The target was a bacterial ribosome hibernation promoting factor, a protein that helps hold ribosomes inactive when growth stops. Its site consisted of a set of β-strands and adjoining loops, where charged side chains lay beside nonpolar surface and exposed backbone.

Target sequence: MKLPLQITVRNASVSEAVKNEIHEKASKLDQFSDHIMGCRVTVDSPHRHQHQGVLYKVQIDLTVQGSELVVKRQPHEDIYVAIRDAFDAVRRQLEDYERRLRGDVKNHKSATRARVSKLFPQEGYGFLEAPDGQEIYFHRNSVLKDAFDRMKIGTEVRFVEELGEKGPQASTVEMIRARRGREAQA

The starting design was a helical minibinder of 65 residues: PPNLTEEEVDTLMDALFAGARRGNRMIDESPALSDEEKALYRQMLDAGFVRGYAFLLEAAERAAQ

Modelled complex:
């Protein structure tokens, strides 16, 4: 998330172990989304005057780009259960948010996926192979972010097809592969 | 920056998060806004949230000392 977690405690006290548990669960949310701007976890004990001991109510406010995800859970005797249940609920909301966003992203570009099948670095062009086996010509000048020299056979791309003088060609080519773990080692 | 109490920080945090929720709902439910206008207003609301949250986080850290 862009900004750190805020923990607010009202009408109660919580141990450092509980705060650490909240931090650990909140940090796991970053594995599901790059769109989290802030997170606030509120622990309240609205029933401290009742005869059955302390009950904990946990609320999570998770601010994502263009939306606010809010979870309020029923009070529970076990603070760790209250925390788990709240984070499980907000994770489901976050997964739904991401599913909708990813669907929009896939359709937004109107782009076809392909992989590099041939590459001629000296001549400055290559060919893409679409999933249906169609071969699509592309020139280095169609490749975004000057990425042509980083391409290899098998590199995955998104492209926009257009009709050229000699048939279909790619007018825009973008590398789409974020390697598993390679970016983290840089 | 002013020295806010922990209670004042809590109150402003409540207002910030409630405001973000209310603002996003108003944008989503507006019949008068185009999809492009909604995207612009969400960007503005998000930028305002980031600035406000960063300020209050710093204020919260100071109040805890």
């Amino acid at each position: 998330m862009k900004l750190p977690l805020q923990i607010t405690v009202r009408n109660a006290s919580v141990s450092e172990a509980v705060k650490n548990e909240i931090h650990e669960k909140a940090s796991k949310l970053d594995q599901f989304s790059d769109h989290i701007m802030g997170c606030r976890v509120t622990v309240d004990s609205p029933h401290r005057h009742q005869h059955q001991g302390v009950l904990y109510k946990v609320q999570i406010d998770l601010t994502v780009q263009g939306s606010e995800l809010v979870v309020k859970r029923q009070p529970h005797e076990d603070i760790y259960v209250a925390i788990r249940d709240a984070f499980d609920a907000v994770r489901r909301q976050l997964e739904d948010y991401e599913r909708r966003l990813r669907g929009d992203v896939k359709n937004h570009k109107s782009a076809t996926r392909a992989r590099v099948s041939k590459l001629f670095p000296q001549e400055g062009y290559g060919f893409l192979e679409a999933p249906d086996g169609q071969e699509i010509y592309f020139h280095r000048n169609s490749v975004l972010k000057d990425a042509f020299d980083r391409m290899k056979i098998g590199t995955e791309v998104r492209f926009v097809e257009e009709l050229g003088e000699k048939g279909p060609q790619a007018s825009t080519v973008e590398m789409i592969r974020a390697r598993r773990g390679r970016e983290a080692q840089a | 920056p002013p020295n806010l109490t922990e209670e004042e920080v809590d109150t402003l945090m409540d207002a910030l998060f409630a405001g973000a929720r209310r603002g996003n709902r108003m944008i989503d439910e507006s019949p008068a806004l185009s999809d492009e206008e909604k995207a612009l207003y969400r960007q503005m609301l998000d930028a305002g949230f980031v600035r406000g949250y960063a300020f209050l986080l710093e204020a919260a850290e100071r109040a805890a000392q």

All structures and binding effects described here were computed, and none has been checked by experiment.

In the starting model, helix 1 of the binder faced the charged part of the site. Its Asp10, Asp14 and Arg21 formed salt bridges among target Arg10, Arg40 and Asp61, while its Met13 and Phe17 lay against target Arg40. Helix 2 laid Asp46, Phe49, Val50, Tyr53 and Leu57 along a strip running from target Gly66 past Met37 to Pro4.

Trial 1 introduced Phe49Val into helix 2 and was strongly disfavored by the calculation. The phenylalanine had covered target Met37, Gly38 and Thr63, and with valine the binder could not be placed reliably. Glycine leaves room on a strand surface that an aromatic ring can fill, and valine was probably too short to reach it. The starting design remained the running best.

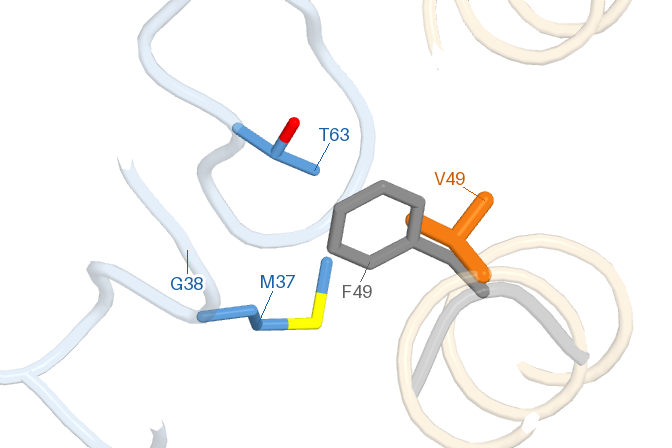
Phe49Val overlaid on the earlier pose, with the old side chain in gray, the new one in orange and target Met37, Gly38 and Thr63 in blue. Only one of the repeated predictions is pictured each time, with dashes for its possible hydrogen bonds; the discussion ignores those that don't recur across predictions.

In trial 2, Tyr53Phe, also in helix 2, was predicted to strengthen binding. Tyrosine had touched target Leu3, Gln6 and Gly38 and formed hydrogen bonds to the backbone of Pro4, Gln6 and Cys39. Phenylalanine gave up those bonds and settled against Pro4, Leu5, Gln6 and Gly38, while binder Asp10 gained a salt bridge to target Arg10. A buried hydroxyl must repay the cost of leaving water, and this one may not have done so. The substitution was carried forward.

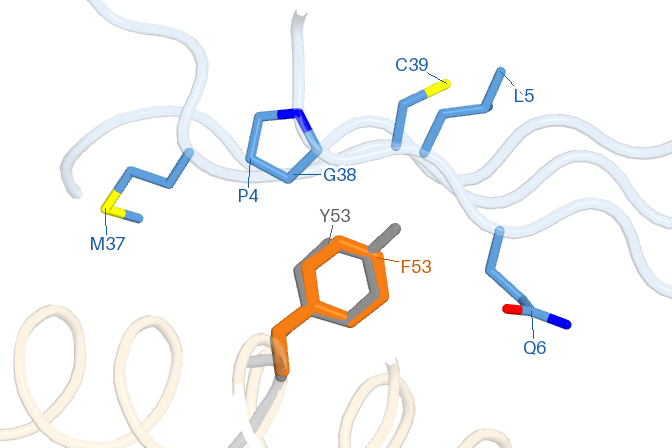
Tyr53Phe in the new pose, beside target Pro4, Leu5, Gln6, Gly38 and Cys39.

Phe17Asn, in helix 1, was computed to be highly unfavorable in trial 3 and was set aside. The ring had rested on target Arg40 and Asp61, whereas the variant had no dependable docking arrangement. An aromatic face can lie flat against arginine, and in this setting the small amide apparently could not make up for the lost surface.

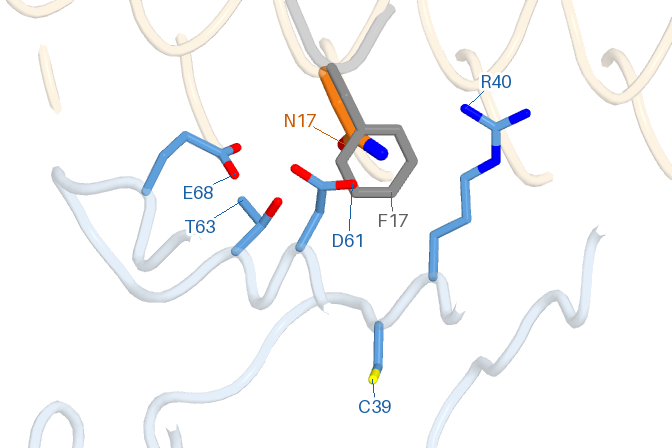
Phe17Asn overlaid on the earlier pose, near target Arg40, Asp61, Thr63 and Glu68.

Trial 4 tested Asp46Tyr in helix 2, which was predicted to impair binding severely. Aspartate had fitted against target Met37 and Gln65 while forming a hydrogen bond to the backbone of Gly66. The tyrosine variant yielded no trustworthy complex, perhaps because the ring was too bulky for the space beside this loop, and the running best was unchanged.

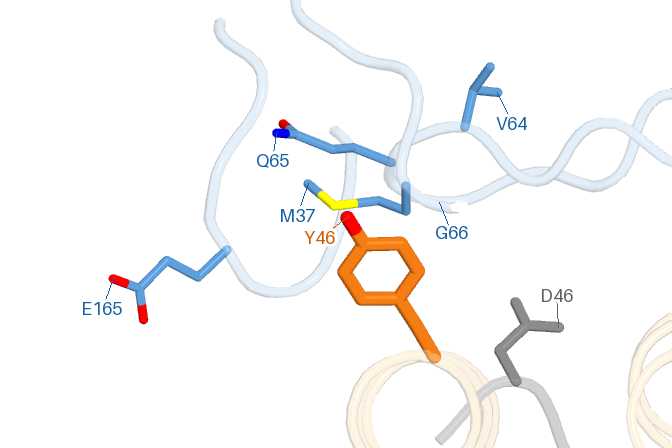
Asp46Tyr with target Met37, Val64, Gln65 and Gly66.

Trial 5 combined Asp10Gln and Phe17Lys in helix 1, and the calculation heavily disfavored the pair. Glutamine removed the charge that had paired with target Arg10 and Arg40, and lysine replaced the ring on Arg40 with a positive group. Both changes plausibly suited this arginine-rich patch poorly, but the binder's position was uncertain and their effects could not be separated. Neither was kept.

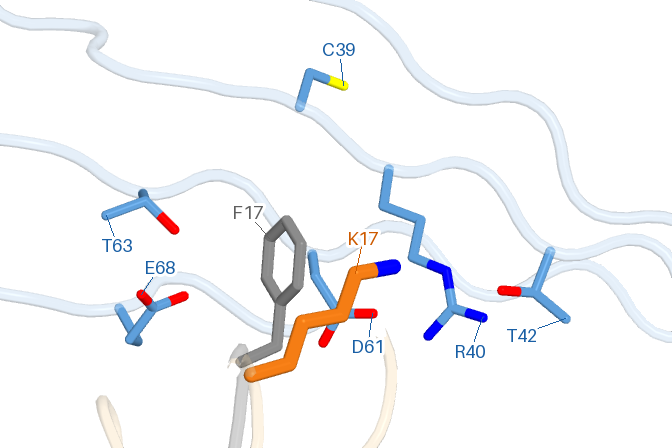
Phe17Lys overlaid on the earlier pose, among target Arg40, Thr42, Asp61, Thr63 and Glu68.

In trial 6, Phe17Lys together with Ala39Ser was predicted to weaken binding greatly, and the pair was discarded. Binder Ala39, in helix 2, had only grazed target Asn141, and the variant could not be positioned with confidence. The lysine shared with the previous trial was the likelier cause, although it was not tested alone.

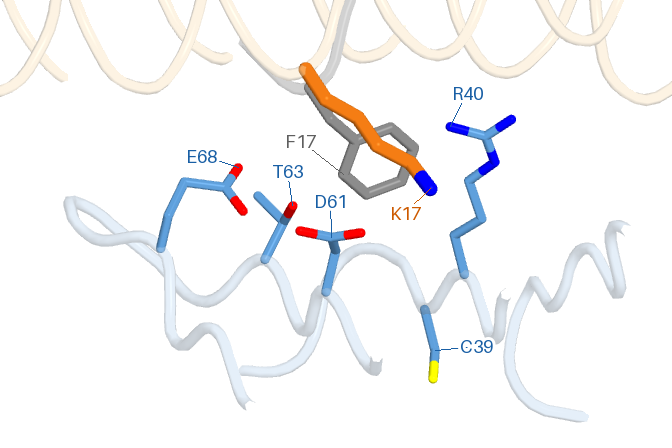
Phe17Lys overlaid on the earlier pose, facing target Cys39, Arg40, Asp61, Thr63 and Glu68.

Met13Phe, the helix 1 substitution of trial 7, was disfavored by the calculation. Both side chains lay against target Gln6 and Arg40, but the binder moved on the target. The rigid ring may have needed an adjustment that flexible methionine did not, though the unchanged partners offered no clear explanation. The running best kept its methionine.

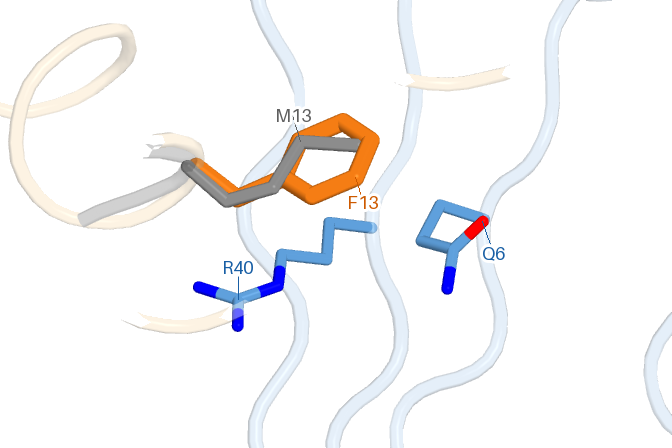
Met13Phe in the new pose, against target Gln6 and Arg40.

Trial 8, Asp46Leu, was computed to be very unfavorable and was not retained. Leucine preserved the contacts with target Met37 and Gln65, but the hydrogen bond to Gly66 disappeared and the binder shifted. Because leucine branches much as aspartate does, the result suggested that polarity or compactness mattered more here than general shape.

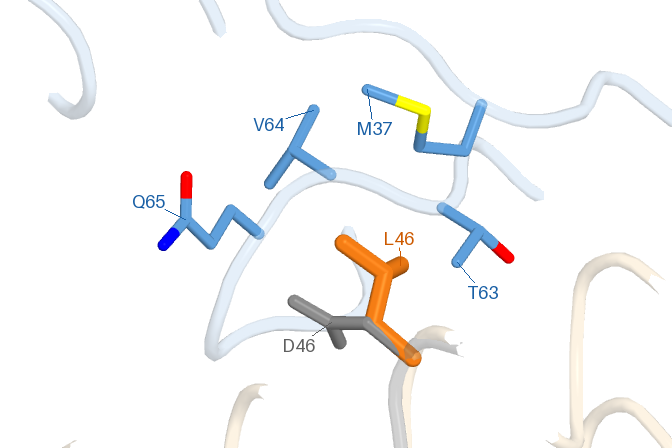
Asp46Leu in the new pose, near target Met37, Thr63, Val64 and Gln65.

Trial 9 made the substitution Asp46Glu, which was predicted to weaken binding sharply. Glutamate still touched target Met37 but lost both the Gln65 contact and the bond to Gly66. Negative charge alone was evidently insufficient, and one extra methylene probably spoiled the fit beside the loop. Aspartate stayed.

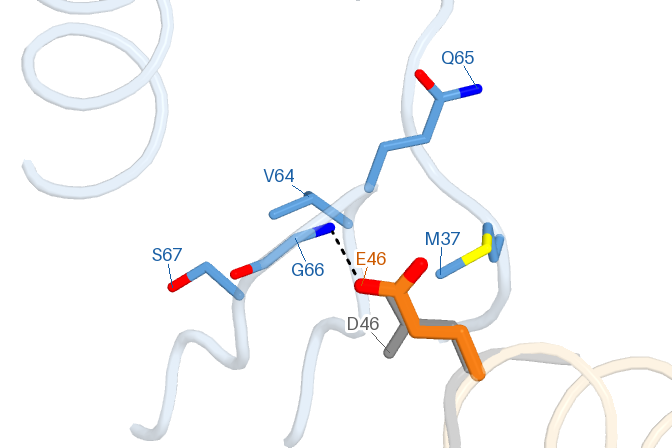
Asp46Glu in the new pose, alongside target Met37, Gln65, Gly66 and Ser67.

In trial 10, Gln43Tyr in helix 2 was strongly disfavored by the calculation and was dropped. Glutamine had made only glancing contact with target Arg140. Tyrosine instead lay against target Tyr137, outside the main site, and the binder changed position. The new contact may have come at the expense of the fit elsewhere.

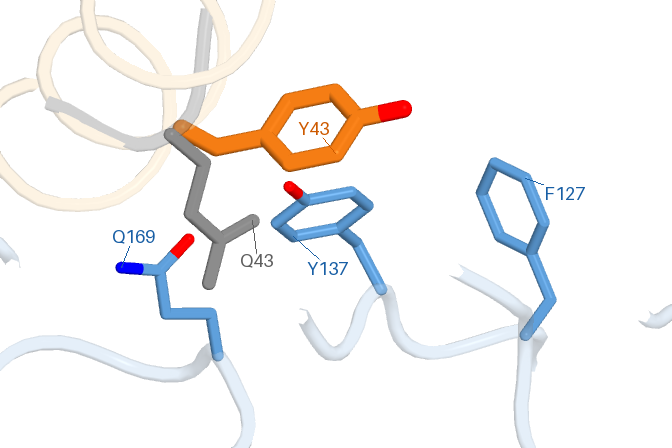
Gln43Tyr in the new pose, with target Phe127, Tyr137 and Gln169.

Asn24Leu, in helix 1, was predicted in trial 11 to impair binding greatly, leaving the running best as it was. Asparagine had touched target Gly66, and leucine reached both Gly66 and Ser67, so the contacts did not account for the loss. One possibility was that a nonpolar side chain made a poor neighbor for the loop's exposed polar backbone.

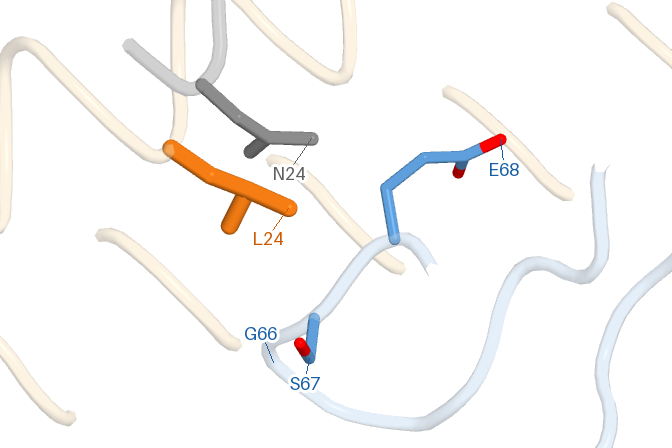
Asn24Leu beside target Gly66, Ser67 and Glu68.

Trial 12 paired Phe17Asn with Ala20Tyr in helix 1 and was favored by the calculation. In place of the ring on target Arg40 and Asp61, Asn17 formed hydrogen bonds to Arg40, Thr63 and Glu68. Where alanine had scarcely reached target Glu68, Tyr20 covered Met37, Thr63 and Gly66 and bonded to the backbone of Val64 and Gly66.

The surrounding interface also adjusted. Binder Asp10 gained a hydrogen bond to target Thr8, binder Arg21 exchanged simple contact with target Glu68 for a salt bridge, and binder Phe53 reached target Arg40. Meanwhile, binder Asp14 lost its bridge to target Arg10, and binder Asp46 its bond to target Gly66. Since Phe17Asn alone had been highly unfavorable in the same background, adding Tyr20 made the difference, perhaps by supplying an anchor that let the amide settle among polar partners. Whether Asn17 itself helped was unknown, because Ala20Tyr was not tried alone. Both entered the running best.

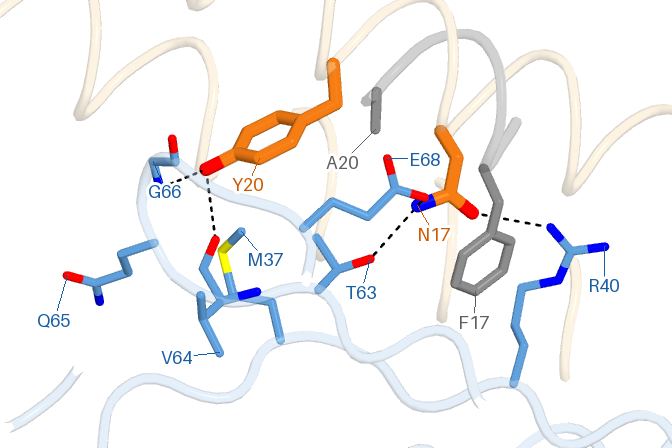
Phe17Asn and Ala20Tyr with target Met37, Arg40, Thr63, Val64, Gly66 and Glu68.

In trial 13, Asp46Thr was computed to be highly unfavorable and was not adopted. By then the aspartate only rested on target Met37, yet replacing it left no reliably placed complex. The Gly66 hydrogen bond therefore could not fully explain the preference for aspartate. Threonine's β-branching, which suits helices poorly, may have added to the cost of losing a short carboxylate.

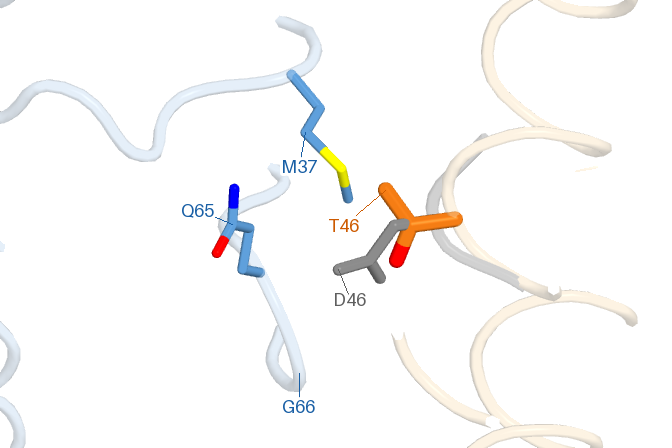
Asp46Thr overlaid on the earlier pose, near target Met37, Gln65 and Gly66.

Trial 14 returned to Met13Phe, which was now predicted to improve binding and was carried forward. Like methionine, the ring lay on target Gln6 and Arg40, but this time the binder held its position. The contact partners did not explain the reversal from trial 7. The two backgrounds differed only at binder positions 17 and 20, so removing the Phe17 ring one turn away may have made room, or Tyr20 may have steadied the helix.

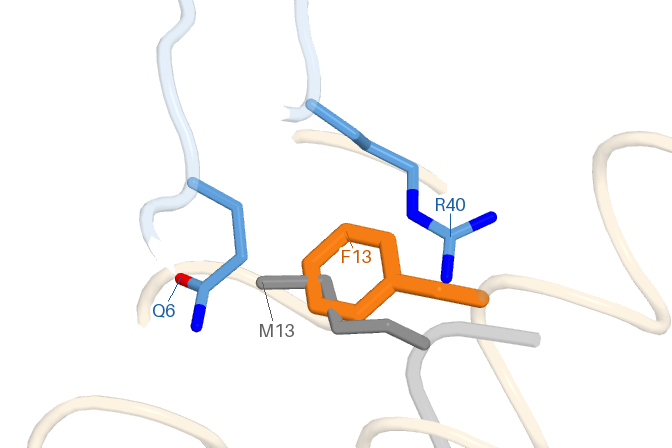
Met13Phe next to target Gln6 and Arg40.

Trial 15 brought Asp46Ile and Ala60Phe into helix 2, and together they were predicted to weaken binding severely. Aspartate had contacted target Met37, alanine had just brushed target Gln6, and the variant gave no convincing complex. The other results at position 46 cast suspicion on isoleucine, but a contribution from Phe60 could not be excluded. Neither substitution was kept.

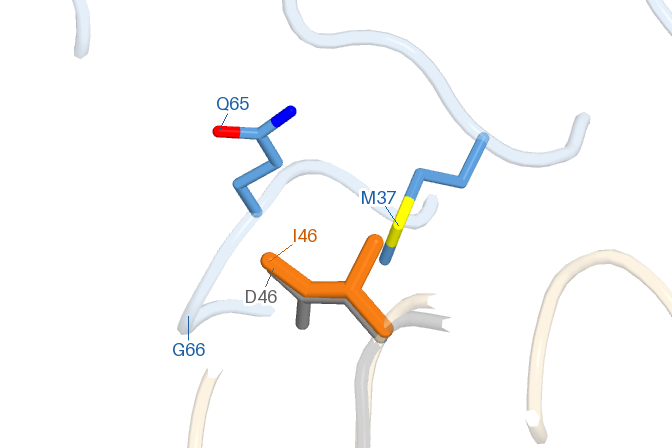
Asp46Ile overlaid on the earlier pose, beside target Met37, Gln65 and Gly66.

The best design overall carried Met13Phe, Phe17Asn, Ala20Tyr and Tyr53Phe. The calculation favored it far above the starting design, and its interface was modeled with confidence.

Final sequence: PPNLTEEEVDTLFDALNAGYRRGNRMIDESPALSDEEKALYRQMLDAGFVRGFAFLLEAAERAAQ

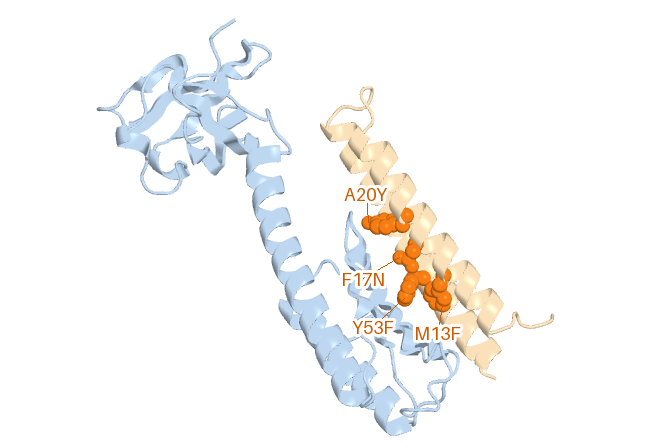
The whole final complex, with the target in pale blue, the binder in pale orange and the side chains that differ from the start as orange spheres.

Taken together, the predictions favored a binder that laid aromatic rings across the strands and met the target's charges with polar partners. On helix 2, this meant a large ring at position 49 over target Met37 and Thr63, and phenylalanine in preference to tyrosine at 53, near target Pro4 and Gly38, with nonpolar Val50 and Leu57 alongside. On helix 1, Asp10 and Asp14 met the target's arginines, Arg21 paired with target Glu68, and Tyr20 combined broad contact with a hydrogen bond to the loop backbone. Asn17 was favored only in company with Tyr20, and Phe13 only once both were present.

Beside the target's Gly66 loop, the calculation preferred short polar side chains, with asparagine over leucine at binder position 24 and aspartate over every alternative tried at 46. It argued against shrinking Phe49 to valine, placing tyrosine at peripheral position 43, or removing the ring at 17 without support from position 20, and probably also against bringing lysine close to target Arg40.